The target is a DUF3846 domain-containing protein from Microbacterium.

Target sequence: MVQGIIIPADNTAPLRAAILDSLEDYQRAVGGWIEAVDIPDLGVTIYVNEEGLIRDLPFNRRATFLWRFHVPQARDARLVGDIVVVGLADDDGENTELPEDLR

Starting binder sequence: MVNKKKLRKLKKKMRFLAKYFKKSNLDEAEELLEKAQEIYKELLEELNKYKPDILKNLDVYAEAFEIVHDGKQEIKKEVERRRRRRR

Here is the predicted structure of the unmutated complex.
Amino acid sequence: MVQGIIIPADNTAPLRAAILDSLEDYQRAVGGWIEAVDIPDLGVTIYVNEEGLIRDLPFNRRATFLWRFHVPQARDARLVGDIVVVGLADDDGENTELPEDLR
Amino acid sequence: MVNKKKLRKLKKKMRFLAKYFKKSNLDEAEELLEKAQEIYKELLEELNKYKPDILKNLDVYAEAFEIVHDGKQEIKKEVERRRRRRR
Repeated sequence: MVQGIIIPADNTAPLRAAILDSLEDYQRAVGGWIEAVDIPDLGVTIYVNEEGLIRDLPFNRRATFLWRFHVPQARDARLVGDIVVVGLADDDGENTELPEDLR
Repeated sequence: MVNKKKLRKLKKKMRFLAKYFKKSNLDEAEELLEKAQEIYKELLEELNKYKPDILKNLDVYAEAFEIVHDGKQEIKKEVERRRRRRR
């Protein structure tokens, strides 16, 4: 189980701390099946609803900023829906806690 | 620590360029694109100074980035469109 955060797509909603133990916890947080987006320069992985664009989920300005700012190749990217942020996977492929300097 | 005054200044500069750009000719638009790119570079430099605070100030950073980035891209795409129609 790891500590992460949820970034709601609703910009008026604050970031929320989250404890993520099972796949179901991630799926519940994003509202469906997940897709991973790594941001190595920030030391994190973002989990997003893999069908978010098909389901017309709301634009997530804060998550999209994090991706575009740290990954210049993603300048046209759009992240939608609520998202989960955790640390990059370790050498064994396990998710890690959100980096301490970001908390 | 985040420099909110600097971010407001950069947002205002980009908004001003976008307004003037709508009334510009191609030569003026090319110059405005250069200025928009300079504003964007300055924004990136400012945001990189305080990287560890990025989640603590996410709303402020995301808003400033959106305004400046989207303004620059809007100007860039229109300049490219005008260049193609100049023939």

All structures and binding outcomes here are computed predictions, not measurements.

## Trial 1

Is the Ala62→Ile variant predicted to bind better than the starting binder, our first working design?

Prediction: No, worse. In the binder's third helix, Ile62 rests against target Arg62 and Phe65, as alanine does. However, binder Asp59 loses its salt bridge to target Arg62, binder Leu47 leaves target Phe65, and the binder's own Phe65 leaves target Arg68. The bulkier side chain probably crowds a tight spot. Alanine stays.

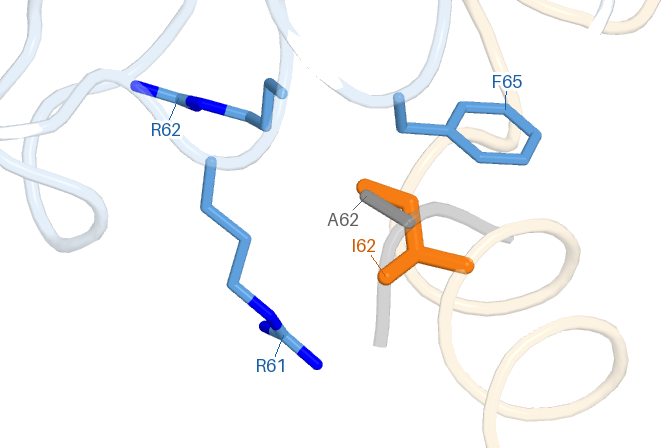
Ala62→Ile beside target Arg61, Arg62 and Phe65, with the old side chain gray, the new one orange and target residues blue. Only one of the repeated predictions is pictured each time, with dashes for its possible hydrogen bonds; a bond that most other predictions lack is treated as absent in the text.

## Trial 2

Gain, loss or no change from Ile54→Met with Phe65→Trp?

Prediction: Loss. Both sit in the third helix. Met54 keeps isoleucine's contacts with target Phe65, Leu66 and Phe69 and adds His70. Trp65 holds target Phe65 and Phe69 but loses Arg68. Binder Leu55 and Leu58 also gain contacts, so touching more of the target is evidently not enough. Either edit could be responsible, and neither is kept.

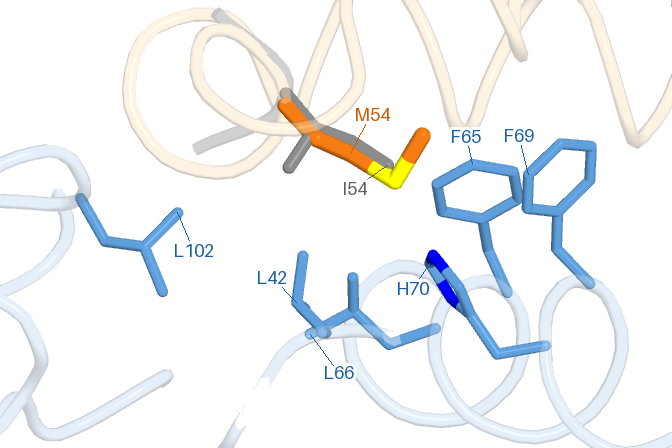
Ile54→Met among target Phe65, Leu66, Phe69 and His70.

## Trial 3

Before Ile54→Ala and Ala62→Val go on an order sheet, are they expected to hurt binding?

Prediction: Yes, severely, and no reliable bound arrangement emerges. Alanine would strip away much of Ile54's hydrophobic contact with target Phe65, Leu66 and Phe69, while valine adds branching against target Arg62 and Phe65. A cavity, crowding or both could be to blame. The working design stands.

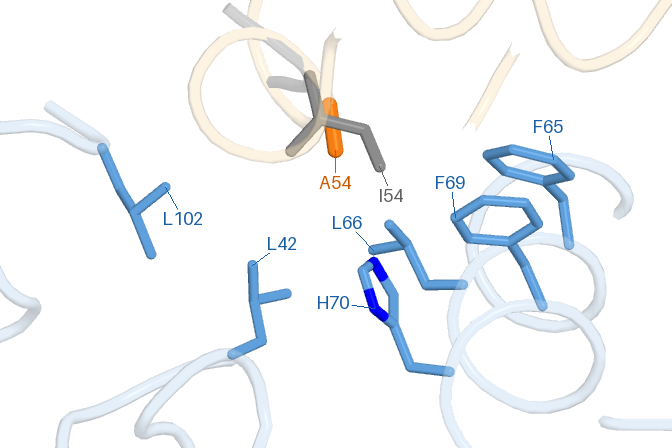
Ile54→Ala with target Phe65, Leu66 and Phe69.

## Trial 4

Is the variant with Lys51→His and Ala62→Asp predicted to be the better binder?

Prediction: No, far worse, and its placement on the target is uncertain. Binder Lys51, in a loop, only grazes target Asp41 and His70. Aspartate at 62 might seem suited to target Arg62, but it would also press a charge against the ring of target Phe65. That cost is plausible, though not separable from the loop edit. Both are dropped.

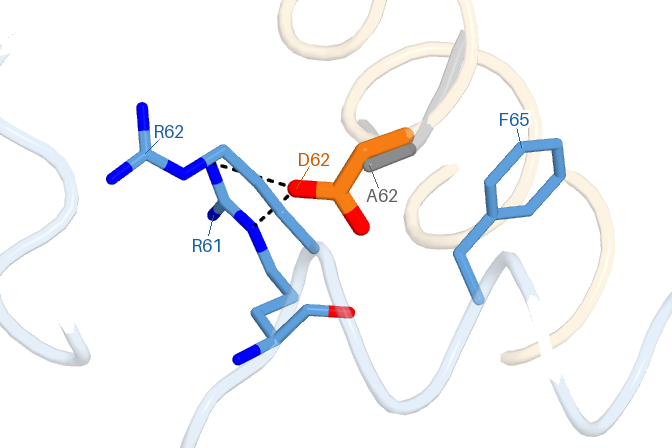
Ala62→Asp near target Arg61, Arg62 and Phe65.

## Trial 5

Gain, loss or no change from Gln73→Asn?

Prediction: Essentially no change. Either amide, farther along the third helix, only brushes the target loop bearing Arg75 and Asp76, so shortening it probably sacrifices little. Glutamine stays.

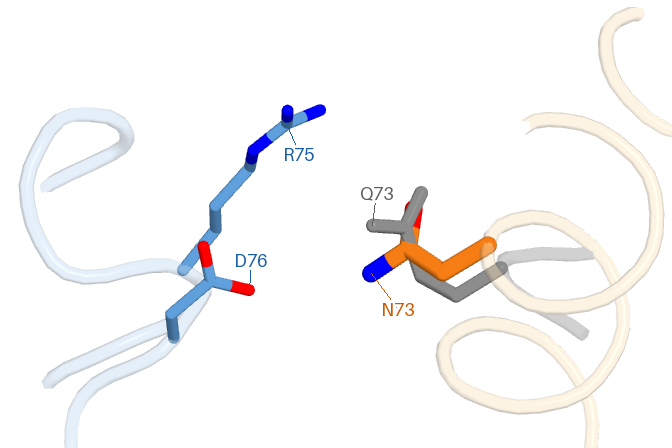
Gln73→Asn beside target Arg75 and Asp76.

## Trial 6

Would ordering Pro52→Gln mean accepting weaker binding?

Prediction: No, it is essentially neutral. This binder loop proline lightly touches target Asp101 and Leu102, and glutamine grazes only Asp101. The rigid ring appears dispensable, but the edit offers no advantage and is left out.

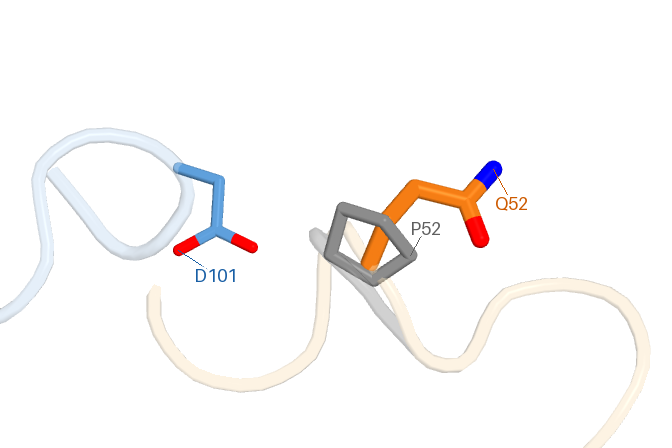
Pro52→Gln near target Asp101.

## Trial 7

Does Leu58→Met with Glu63→Ser make a better predicted binder?

Prediction: No, a worse one, with no dependable model of the complex. In the third helix, Leu58 nestles among target Leu15, Arg62, Phe65 and Leu66, while Glu63 just reaches target Arg61. Flexible methionine may fit less snugly, and serine removes a negative charge near the arginine. The effects cannot be separated, and neither edit is kept.

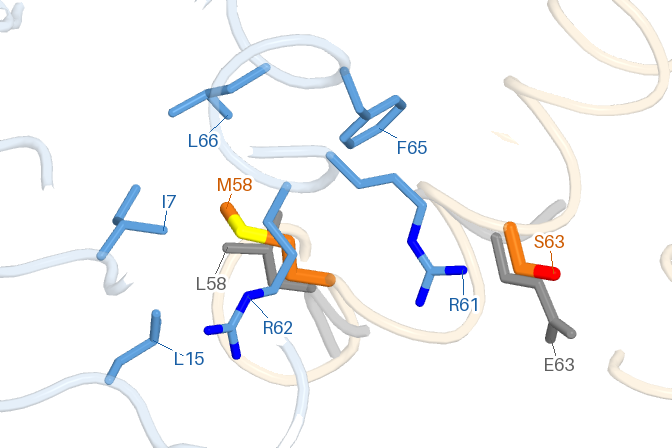
Leu58→Met and Glu63→Ser with target Leu15, Arg61, Arg62, Phe65 and Leu66.

## Trial 8

Gain, loss or no change from Lys56→Arg?

Prediction: No real change. Both side chains are positive, and both merely skim target Arg103 from the third helix, so the swap alters little chemically. Lysine remains.

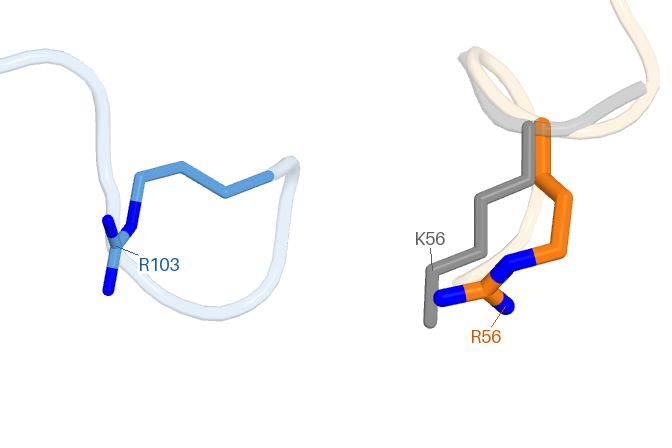
Lys56→Arg near target Arg103.

## Trial 9

Before Tyr61→Met is ordered, should we expect binding to suffer?

Prediction: No, it helps. Like tyrosine, methionine lies against target Phe65 from the third helix. Binder Lys51 now settles on target Phe69, although binder Leu55 loses target Leu66. A slimmer, flexible hydrophobic chain may let the binder seat better around the target's phenylalanines. Met61 enters the working design.

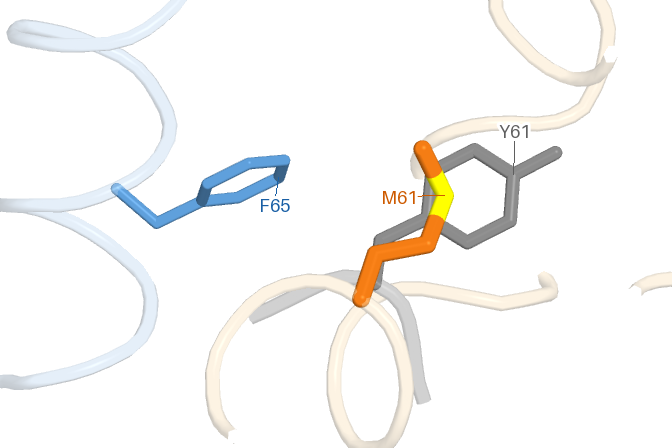
Tyr61→Met against target Phe65.

## Trial 10

Is the Phe65→Leu variant predicted to be the better binder?

Prediction: No, worse. The binder's phenylalanine spans target Phe65, Arg68 and Phe69. Leucine keeps the two rings but misses Arg68, and binder Leu47 slips off target Phe65. Tryptophan also lost Arg68 in trial 2, suggesting that phenylalanine's particular size and flat shape suit this site. It stays.

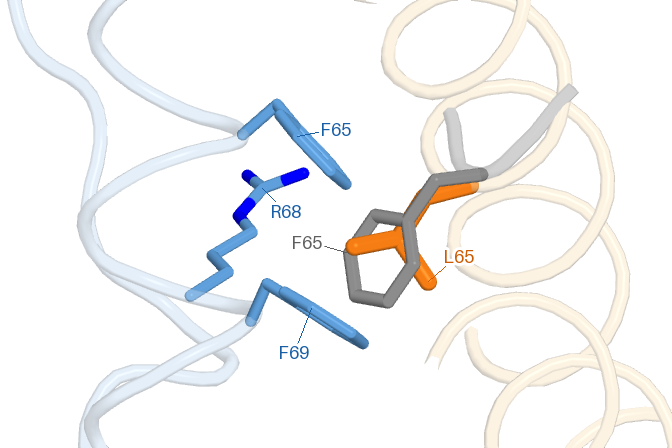
Phe65→Leu with target Phe65, Arg68 and Phe69.

## Trial 11

Gain, loss or no change from Leu58→Ile with Ala62→Ser?

Prediction: Gain. Ile58 retains leucine's partners, target Leu15, Arg62, Phe65 and Leu66. Ser62 keeps alanine's contacts and adds a hydrogen bond to target Arg61. Binder Leu55 regains target Leu66, while binder Leu47 loses target Phe65 and binder Glu66 loses its salt bridge to target Arg61. Serine plausibly offers a polar partner without much bulk, but neither edit is tested alone. Both join the working design.

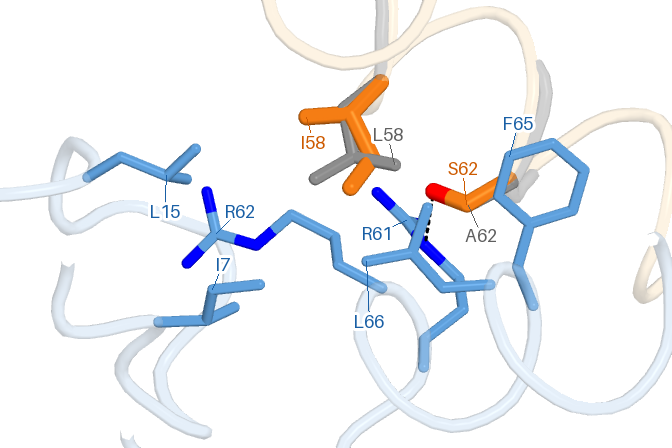
Leu58→Ile and Ala62→Ser among target Leu15, Arg61, Arg62, Phe65 and Leu66.

## Trial 12

If Leu44→Val and Asn48→Ser go on the order sheet, is binding expected to suffer?

Prediction: No, the pair is about neutral. Both face target Phe69 from the binder's second helix. Valine only grazes the ring that leucine leans on, and position 48 has just a glancing contact either way. This edge of the interface seems forgiving. Neither edit is adopted.

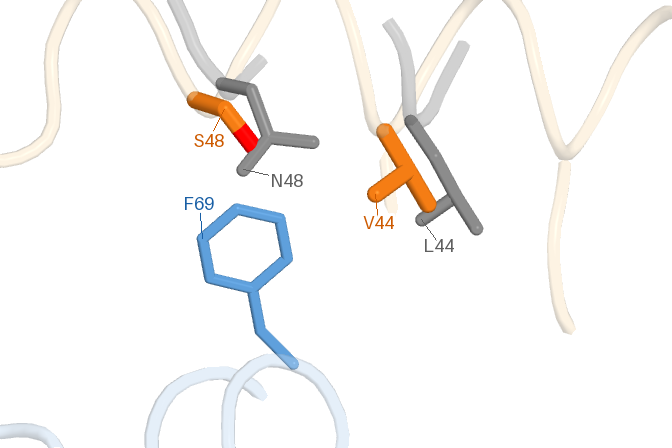
Leu44→Val and Asn48→Ser beside target Phe69.

## Trial 13

Is the variant with Leu44→Ala and Ile54→Gln predicted to bind better?

Prediction: No, worse. Ala44 still contacts target Phe69. Gln54 keeps target Phe65 and hydrogen-bonds to His70, but gives up Leu66 and Phe69. Nearby contacts reshuffle, with binder Leu55 losing target Leu15 and Leu66. A polar amide in this hydrophobic patch is the likelier culprit, though the edits come together. Both are discarded.

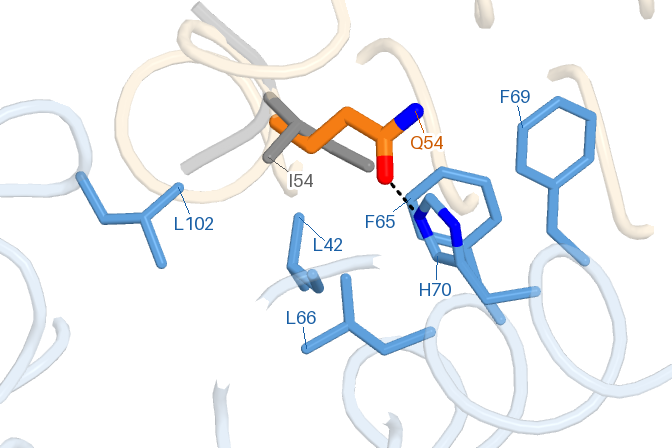
Ile54→Gln among target Phe65, Leu66, Phe69 and His70.

## Trial 14

Gain, loss or no change from Met61→Tyr, Ser62→Trp and His69→Tyr together?

Prediction: A large loss. Tyr61 still meets target Phe65, but reverses the favorable edit of trial 9. Trp62 reaches target Asn11 and forfeits serine's hydrogen bond to target Arg61. Farther along the helix, Tyr69 keeps histidine's bond to the backbone of target Arg75, but loses the packing against that residue and the hydrogen bond to target Arg68. Added bulk and lost hydrogen bonds may both contribute. None of the edits is kept.

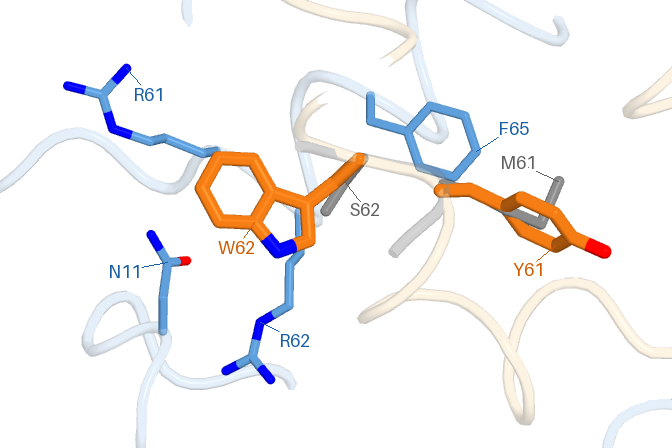
Ser62→Trp and Met61→Tyr with target Asn11, Arg61, Arg62 and Phe65.

## Trial 15

Before ordering Leu47→Gly, Leu55→His and Lys56→Asp together, should we expect harm to binding?

Prediction: Yes, a great deal. Gly47 largely gives up leucine's contact with target Phe69 and may loosen the second helix. His55 trades packing on target Leu15, Leu66 and Leu102 for a hydrogen bond to the Leu102 backbone. Position 56 has no lasting contact either way. Binder Lys51 and Ile54 also leave target Phe69, and binder Ile58 leaves target Leu15. Lost hydrophobic packing is the likely cause, and the working design is unchanged.

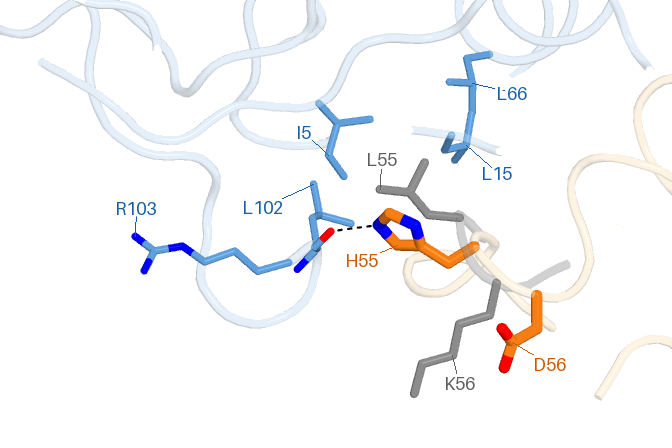
Leu55→His and Lys56→Asp near target Leu15, Leu66, Leu102 and Arg103.

## Trial 16

Is the variant with Asp27→Glu and Gln73→Met predicted to be the better binder?

Prediction: No, comparable. Position 27, in the second helix, makes no persistent target contact. Gln73, which in the current working design hydrogen-bonds to target Asp76, gives way to a methionine lying against target Arg75. As in trial 5, this position seems tolerant. Neither edit is retained.

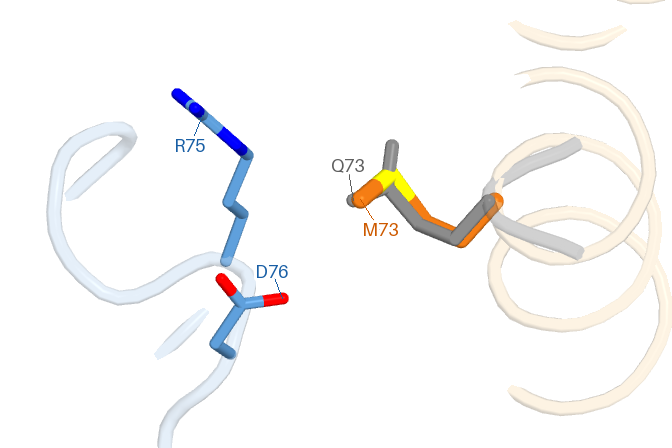
Gln73→Met beside target Arg75 and Asp76.

## Trial 17

Gain, loss or no change from Phe16→Lys, Arg85→Ala and Arg87→Gln together?

Prediction: Gain. Position 16 lies in the binder's first helix, and 85 and 87 at its C-terminal end. None holds a consistent target contact before or after, so contacts do not explain the result. Removing a hydrophobic ring and thinning a run of positive charges might benefit the binder itself, but that is conjecture. All three are carried forward.

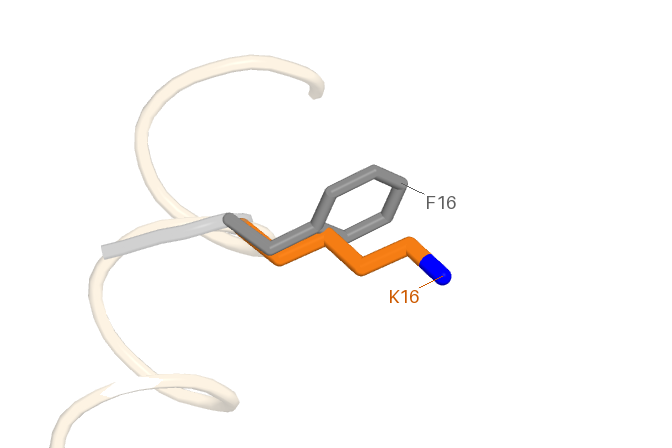
Phe16→Lys, with no target residue close enough to draw.

## The resulting design

The best design overall carries Phe16→Lys, Leu58→Ile, Tyr61→Met, Ala62→Ser, Arg85→Ala and Arg87→Gln. It is predicted to bind far better than the starting binder, with a confidently modelled interface.

Final sequence: MVNKKKLRKLKKKMRKLAKYFKKSNLDEAEELLEKAQEIYKELLEELNKYKPDILKNIDVMSEAFEIVHDGKQEIKKEVERRRRARQ

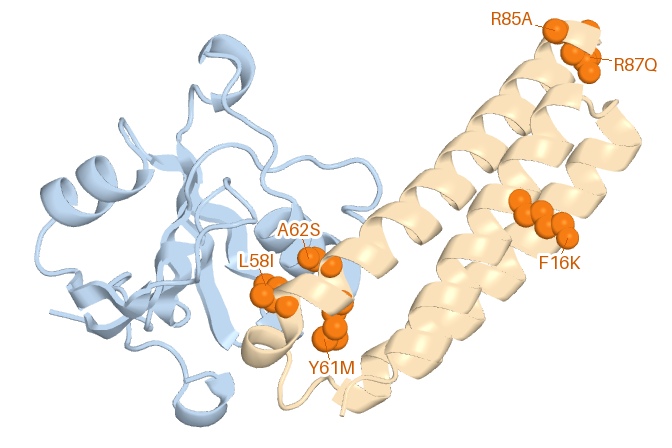
The whole final complex, with the target pale blue, the binder pale orange and side chains that differ from the start as orange spheres.

## What this target wants

The predictions favor hydrophobic cover for target Phe65, Leu66 and Phe69 and the neighboring Leu15 and Leu102. The binder's third helix supplies most of it, with branched aliphatic side chains at 54, 55 and 58, methionine in preference to tyrosine at 61, and phenylalanine at 65, which also reaches target Arg68. Binder Leu47 and Lys51 add cover on target Phe69.

Binder position 62 appears to need a small residue, either alanine or a serine that can hydrogen-bond to target Arg61. Around the core, the favored design pairs binder Asp59 with target Arg62, binder His69 and Asp70 with target Arg68, and binder Lys77 with target Asp76, though these pairings are not tested individually. Binder positions 44, 48, 52, 56 and 73 tolerate some substitution.

The predictions argue against bulk or negative charge at 62, leucine or tryptophan at 65, and trading hydrophobic packing at 54 or 55 for a hydrogen bond. Only the cases against Ile62 and Leu65 rest on single edits; the rest are inferred from combinations.